The target was a glutaredoxin from Methanomicrobiaceae, with the sequence: MEFTHIEGDGHIAVTLFSLSTCGHCKRTKAFLEENGVAYDYIDVDLLDGDTLTEVYDLVKTYNPRGSFPTLVIGERKTVIVGDRLDEIASALELAV

The starting binder was a 112-residue nanobody (VHH): EVQLVESGGGLVQAGGSLRLSCVASGIGANLDAMAWYRQPPGNERDWVATILEGATRYADSVKGRFTVSRDNAKNTLYLQMNSLEPEDTATYYCWDLLKRIWGQGTLVTVSS

Here is the predicted structure of the unmutated complex.
Amino acid sequence: MEFTHIEGDGHIAVTLFSLSTCGHCKRTKAFLEENGVAYDYIDVDLLDGDTLTEVYDLVKTYNPRGSFPTLVIGERKTVIVGDRLDEIASALELAV
Amino acid sequence: EVQLVESGGGLVQAGGSLRLSCVASGIGANLDAMAWYRQPPGNERDWVATILEGATRYADSVKGRFTVSRDNAKNTLYLQMNSLEPEDTATYYCWDLLKRIWGQGTLVTVSS
């Protein structure tokens, strides 16, 4: 499966599972980019066939409800569900 | 155990419309991640549409003509098919992404 990489300054791995039409997902993307955070994302709703199923199963391993956005941060796999920007800032140690 | 039962298929003339239903029943049934597929006679099963957490996506061949919707109170997924063409003739299946369960299928025949 191929993620889209967004350039930024951070050294912490950031992976975002999103839906292309989801407002909360768009706010999360905007927040990360405004703060210069490097991240990888995949718009799960744009996937086909077995790839969609495999990625949605992966989302469910992090977030059993399977909801979006689901953000996975760092080696410890800190999971943040929803556009909880204050929690994201804390997990990434951003100066806001 | 979750079961999926499709209905609403039949014979229709080109340019016509049909609405298919897929009723999900059983413990844990929900419609958060569902898809429609179709299998034309003598061919492989092709993806038609997906609904994932309210986001919908369609195969190019049906975009603008088909609409997926759902009624969570009735645990029913719908496929509204408009401007039907003979190439839409197929057995239509619903698919539960979470449970990985197929329905039994409903046949749609579009005559010219």

Residues are numbered sequentially along each chain, not by an antibody scheme. The starting site combined helical residues of the target (V44, D45, L46, L52, Y56) with neighbouring loops (L19, L47, D48, S67, F68). The binder's CDR2 made most of the contacts, with support from CDR1 and CDR3. All structures and shifts in binding described here were computed, and none was measured. Each mutant was made from, and compared with, the best design so far, termed the template.

## L98P/R100W

The first mutant altered two CDR3 residues: L98, which lay against target Y56, and R100, which grazed target T53. With L98P/R100W, the binder was predicted to hold the target far less firmly. No reliable complex emerged. Proline restricts the backbone and tryptophan adds bulk, so either change could have disturbed the loop.

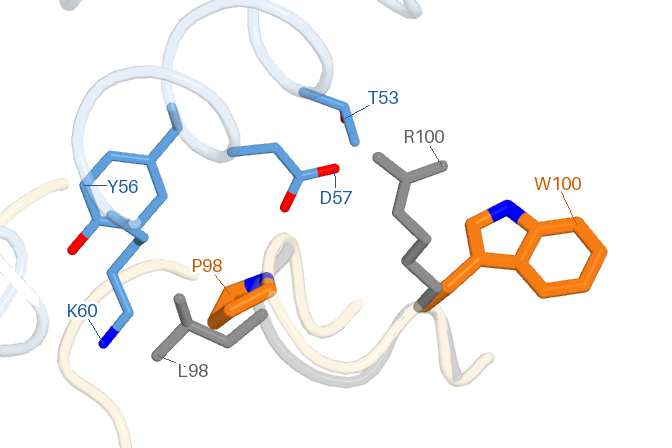
L98P/R100W overlaid on the template's pose near target T53, Y56, D57 and K60, with old side chains gray, new ones orange and target residues blue. Each close-up shows one of several predicted models, with close polar atoms joined by dashes; the text goes by what most predictions agree on, which may be fewer bonds.

## R57Y

In CDR2, R57 touched target L46, hydrogen-bonded to the backbone of L47 and formed a salt bridge with D48. Introduced into the binder, R57Y gave a predicted affinity that was compromised. The mutant could not be placed with confidence; a rigid ring was probably ill suited to these polar partners.

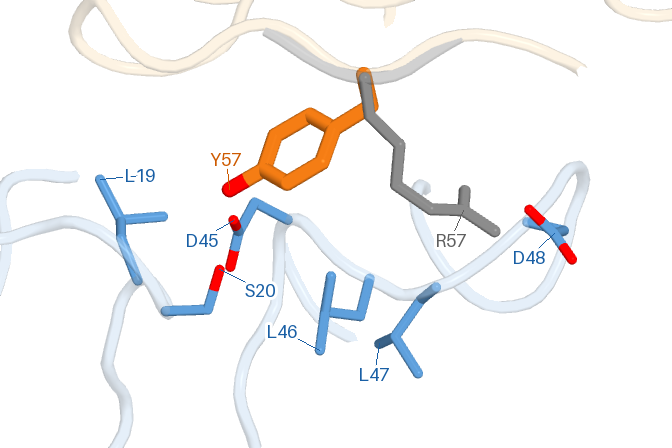
R57Y overlaid on the template's pose near target D45, L46, L47 and D48.

## L52T/R100S

Binder L52, in CDR2, nestled among target L19, V44, D45 and Y56, whereas R100 only brushed T53. When L52T/R100S was made, predicted recognition of the target deteriorated sharply. The binding mode was uncertain. Loss of the leucine's extensive packing seemed the likelier cause, although the two changes were not separated.

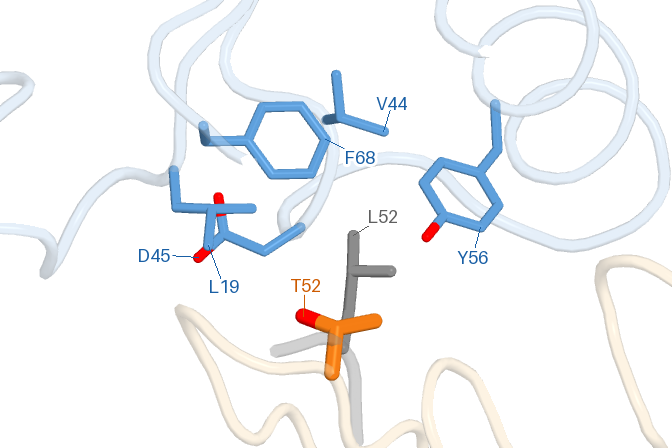
L52T overlaid on the template's pose near target L19, V44, D45, Y56 and F68.

## L52G

This change removed the side chain that lay among target L19, V44, D45 and Y56. Applied to the template, L52G strongly disfavored modelled binding. No dependable pose was found, suggesting that the interface needed this largely hydrophobic recess to be filled.

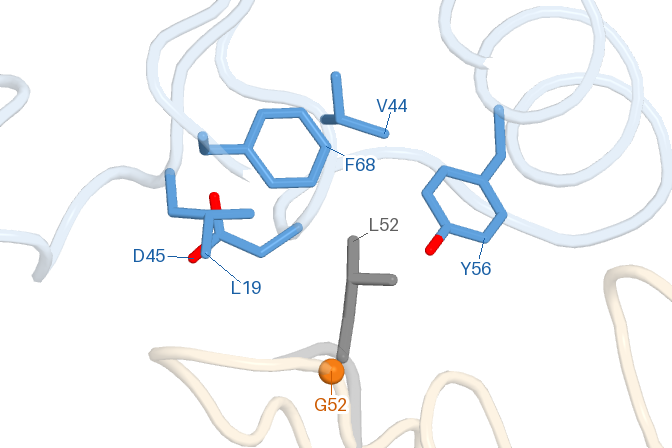
L52G overlaid on the template's pose near target L19, V44, D45, Y56 and F68.

## T50S

Binder T50, in CDR2, made only marginal contact with target L52. With T50S, the binder was predicted to hold the target much more firmly, and this mutant became the template.

The serine's own contact remained marginal, but its surroundings shifted. Framework W47 of the binder now lay against target D48 and G49, binder E53 exchanged packing with F68 for packing with L19, and binder R57 lost its hydrogen bond to the L47 backbone. Removing one methyl group may have let the two surfaces settle together more closely.

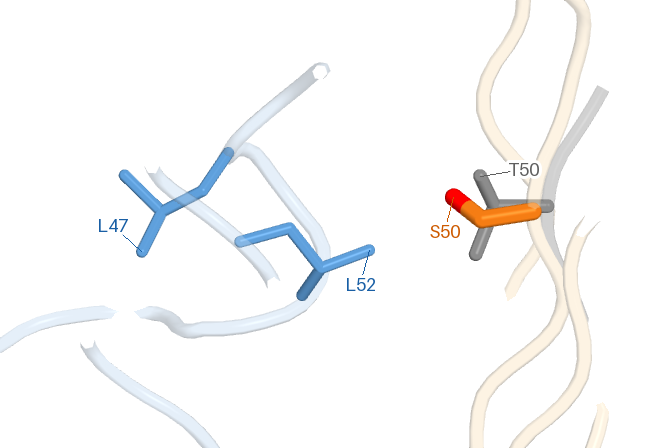
T50S beside target L47 and L52.

## L52G with S50

In the new template, binder L52 still contacted target L19, V44, D45 and Y56. Introduced here, L52G gave a computed affinity that was severely compromised. The binder adopted a different pose, with G52 merely grazing target M1, which suggested that the leucine helped to fix the binder's orientation.

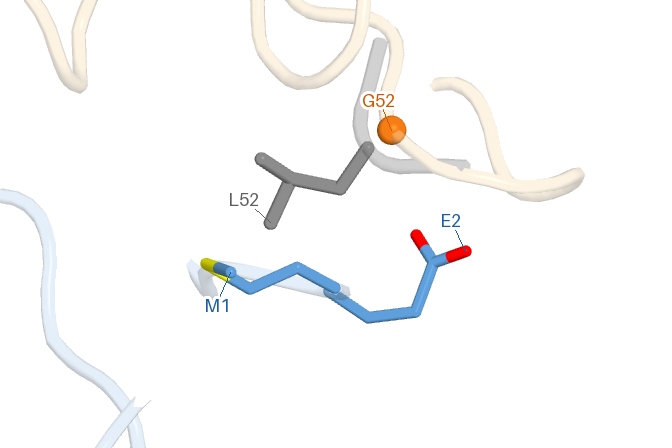
L52G near target M1 and E2, with the earlier binder overlaid on the mutant's pose.

## R57F

Binder R57 now hydrogen-bonded to the backbone of target L46, rested against L46 and L47, and retained its salt bridge with D48. When R57F was made, predicted recognition deteriorated greatly. No convincing complex was obtained. Phenylalanine could in principle pack against the leucines, but it could replace neither polar interaction.

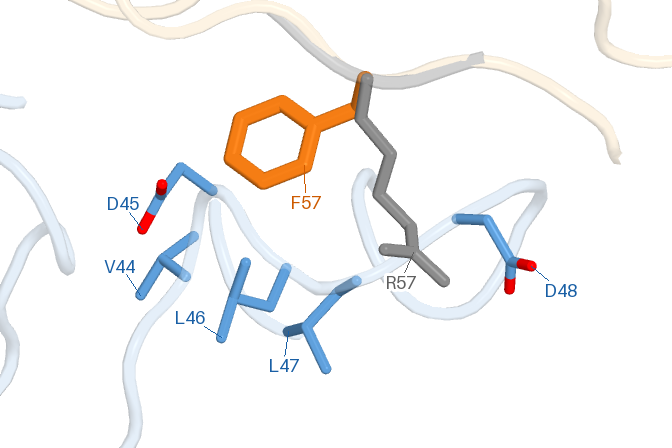
R57F overlaid on the template's pose near target V44 to D48.

## A33S/K99R

A33, in CDR1, rested against target Y56, while K99, in CDR3, had no persistent target contact. Applied to the template, A33S/K99R favored predicted binding, and both changes were carried forward.

S33 preserved the packing and added a hydrogen bond to Y56, whose hydroxyl makes it a natural partner for a small polar residue. R99 remained without a stable contact. The new bond was a plausible explanation, but neither change was tested alone.

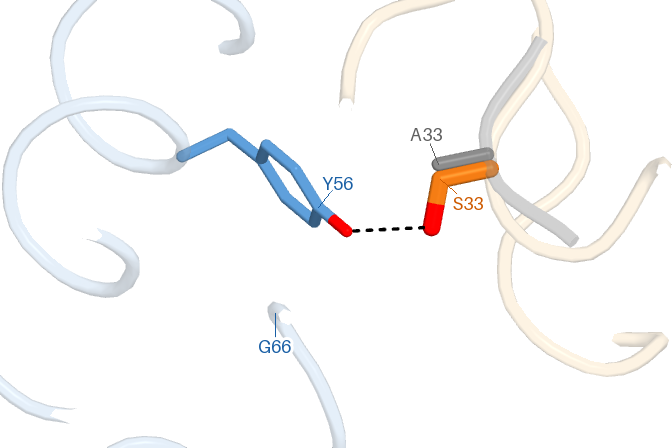
A33S beside target Y56 and G66.

## S50G

Binder S50 lightly touched target L47 and L52. With S50G, the binder was expected to hold the target far less firmly. Its placement became uncertain, which such light contacts did not explain. Since serine outperformed both threonine and glycine, the position may have needed a small side chain that still supported the local structure.

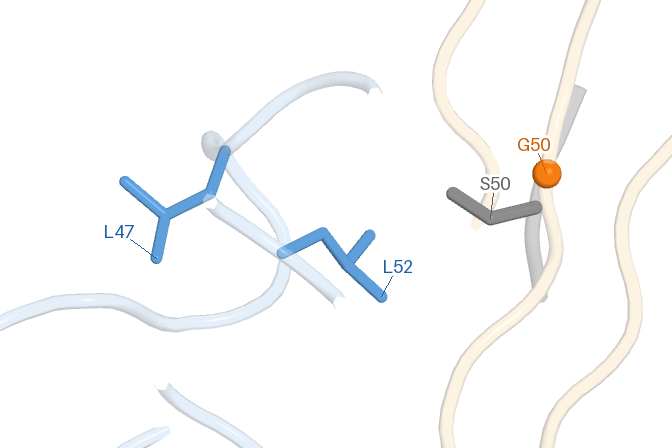
S50G beside target L47 and L52.

## R57F with S33 and R99

R57F was tried again in the updated template, where the arginine still engaged target L46, L47 and D48. The resulting predicted affinity was badly compromised. Once more no pose could be trusted, consistent with a need for side-chain hydrogen bonding here.

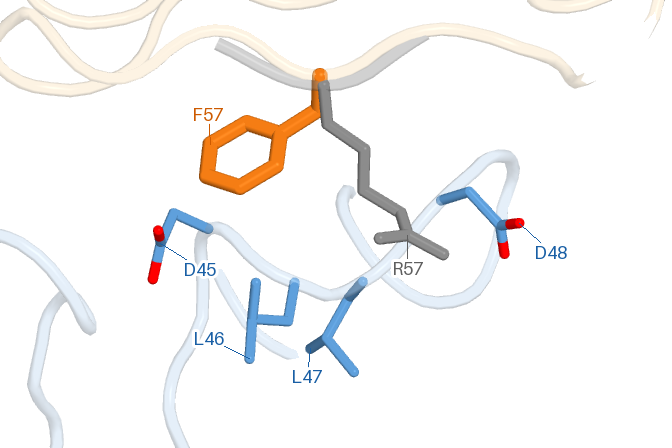
R57F overlaid on the template's pose near target D45, L46, L47 and D48.

## S33D

Binder S33 both touched and hydrogen-bonded to target Y56. When S33D was made, modelled recognition deteriorated. Aspartate kept both interactions, but CDR2 shifted: binder L52 lost target V44 and gained target L52, and binder E53 lost a hydrogen bond it had been making to the F68 backbone. The larger, charged side chain may have displaced its neighbours.

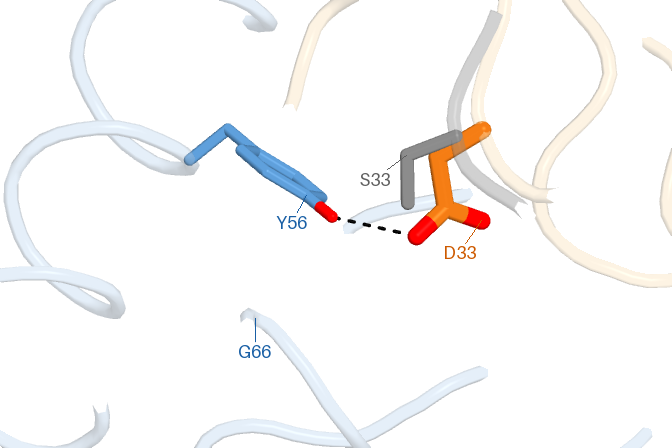
S33D beside target Y56 and G66.

## R57D/L98I

R57 engaged target L46, L47 and D48, while L98 by now lay against Y56, K60 and R65 and hydrogen-bonded to K60 through its backbone. Applied to the template, R57D/L98I strongly disfavored predicted binding. The complex was poorly defined. Aspartate might have been repelled by target D45 and D48, and the β-branched isoleucine might have fitted badly, but their effects could not be distinguished.

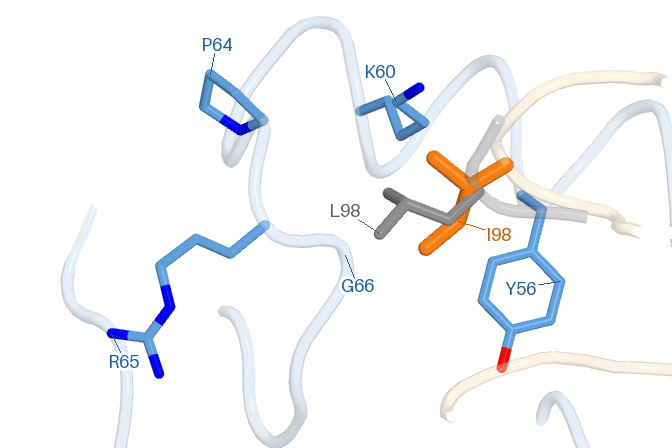
L98I beside target Y56, K60, P64, R65 and G66.

## R57N

This change replaced the arginine that touched target L46 and L47, bonded to the L46 backbone and paired with D48. With R57N, the binder was predicted to hold the target more firmly, and the mutant became the template.

The salt bridge disappeared, but N57 hydrogen-bonded to the backbone of D45, L46 and L47. A positive charge was therefore dispensable. The short, neutral amide, able both to donate and to accept hydrogen bonds, probably matched the exposed backbone at this helix–loop junction better than arginine or the aromatic rings.

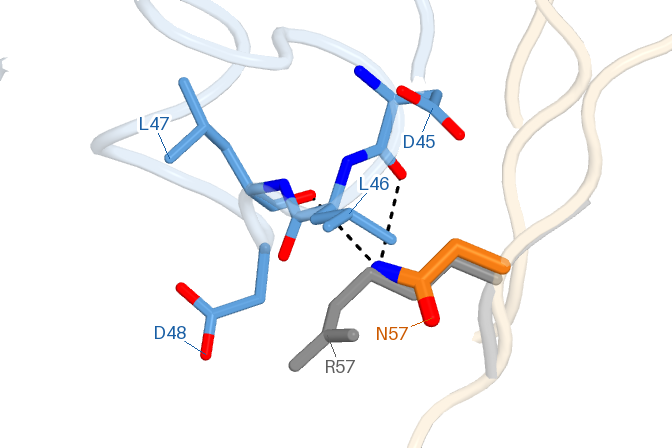
R57N beside target D45, L46, L47 and D48.

## L98E

Binder L98 contacted target Y56, K60 and R65, with a backbone hydrogen bond to K60. Introduced into the binder, L98E gave a computed affinity that was greatly compromised. E98 kept the backbone bond but lost all the packing, and binder L97 lost its own backbone bond to K60. No salt bridge formed despite the two basic neighbours, which apparently served better as surfaces for hydrophobic packing.

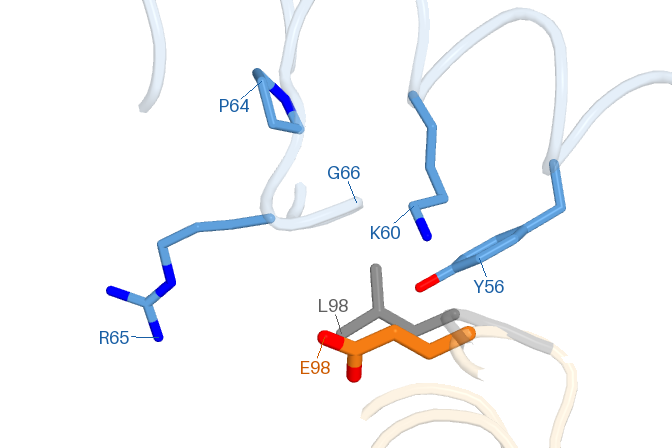
L98E beside target Y56, K60, P64, R65 and G66.

## S33W

Here the serine that touched and hydrogen-bonded to target Y56 gave way to the largest amino acid. When S33W was made, predicted recognition deteriorated sharply. No credible pose remained, most likely because the space beside Y56 could not accommodate an indole ring.

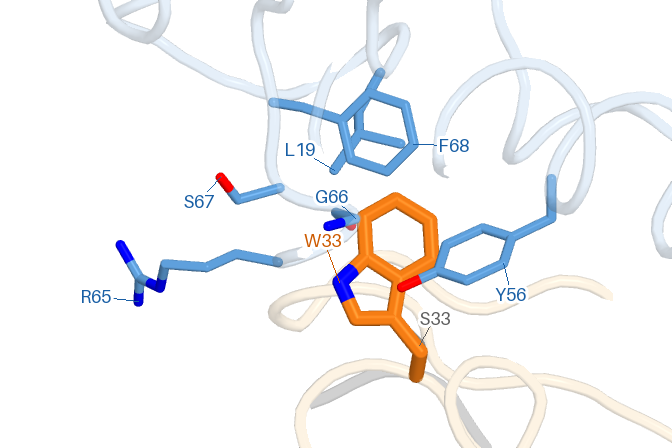
S33W overlaid on the template's pose near target L19, Y56 and R65 to F68.

## E53T

In CDR2, E53 lay against target L19 and hydrogen-bonded to the backbone of F68. Applied to the template, E53T strongly disfavored modelled binding. The mutant had no well-defined placement. Threonine was probably too short to reach the backbone that the glutamate had engaged.

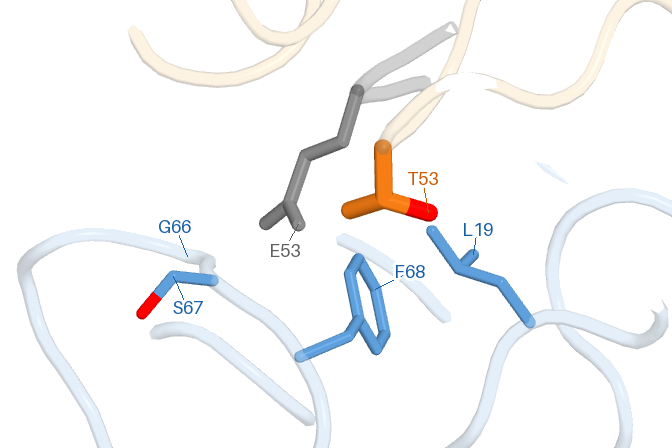
E53T overlaid on the template's pose near target L19, G66, S67 and F68.

## L52M

Binder L52 remained seated among target L19, V44, D45 and Y56. With L52M, the binder was predicted to hold the target far less firmly. The complex could not be modelled with confidence. Hydrophobicity alone thus seemed insufficient, and the recess may have required the branched shape of leucine.

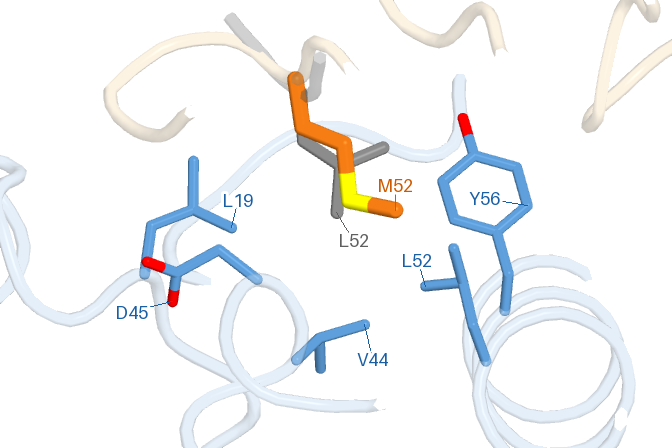
L52M overlaid on the template's pose near target L19, V44, D45, L52 and Y56.

## The final design and the preferences of the target

The best design carried A33S/T50S/R57N/K99R and was predicted to bind far better than the starting nanobody, with a confidently modelled interface. Its sequence was: EVQLVESGGGLVQAGGSLRLSCVASGIGANLDSMAWYRQPPGNERDWVASILEGATNYADSVKGRFTVSRDNAKNTLYLQMNSLEPEDTATYYCWDLLRRIWGQGTLVTVSS

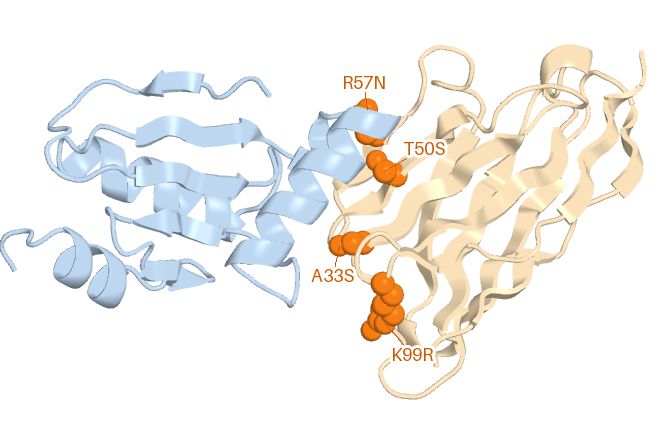
The final complex, with the target in pale blue, the binder in pale orange and side chains differing from the start as orange spheres.

The predictions favored an interface organized around target Y56, which was contacted by binder S33, L52, L97 and L98. Leucine was preferred at binder position 52, among target L19, V44, D45 and Y56, and at position 98, against Y56, K60 and R65. Position 33 suited a small, neutral residue, with serine supplying a hydrogen bond. Serine was also best at position 50, where it accompanied the packing of binder W47 against target D48 and G49.

Around this core, the predictions favored hydrogen bonds involving the main chain: from binder N57 to the backbone of target D45–L47, from the long E53 side chain to that of F68, and between the backbone of L97 and L98 and target K60. Binder R100 also paired with target D57 in the final model, although its contribution was never isolated.

On this computed evidence, a binder should avoid glycine at positions 50 and 52, methionine at 52, bulk or negative charge at 33, a shortened side chain at 53, aromatic rings at 57 and glutamate at 98.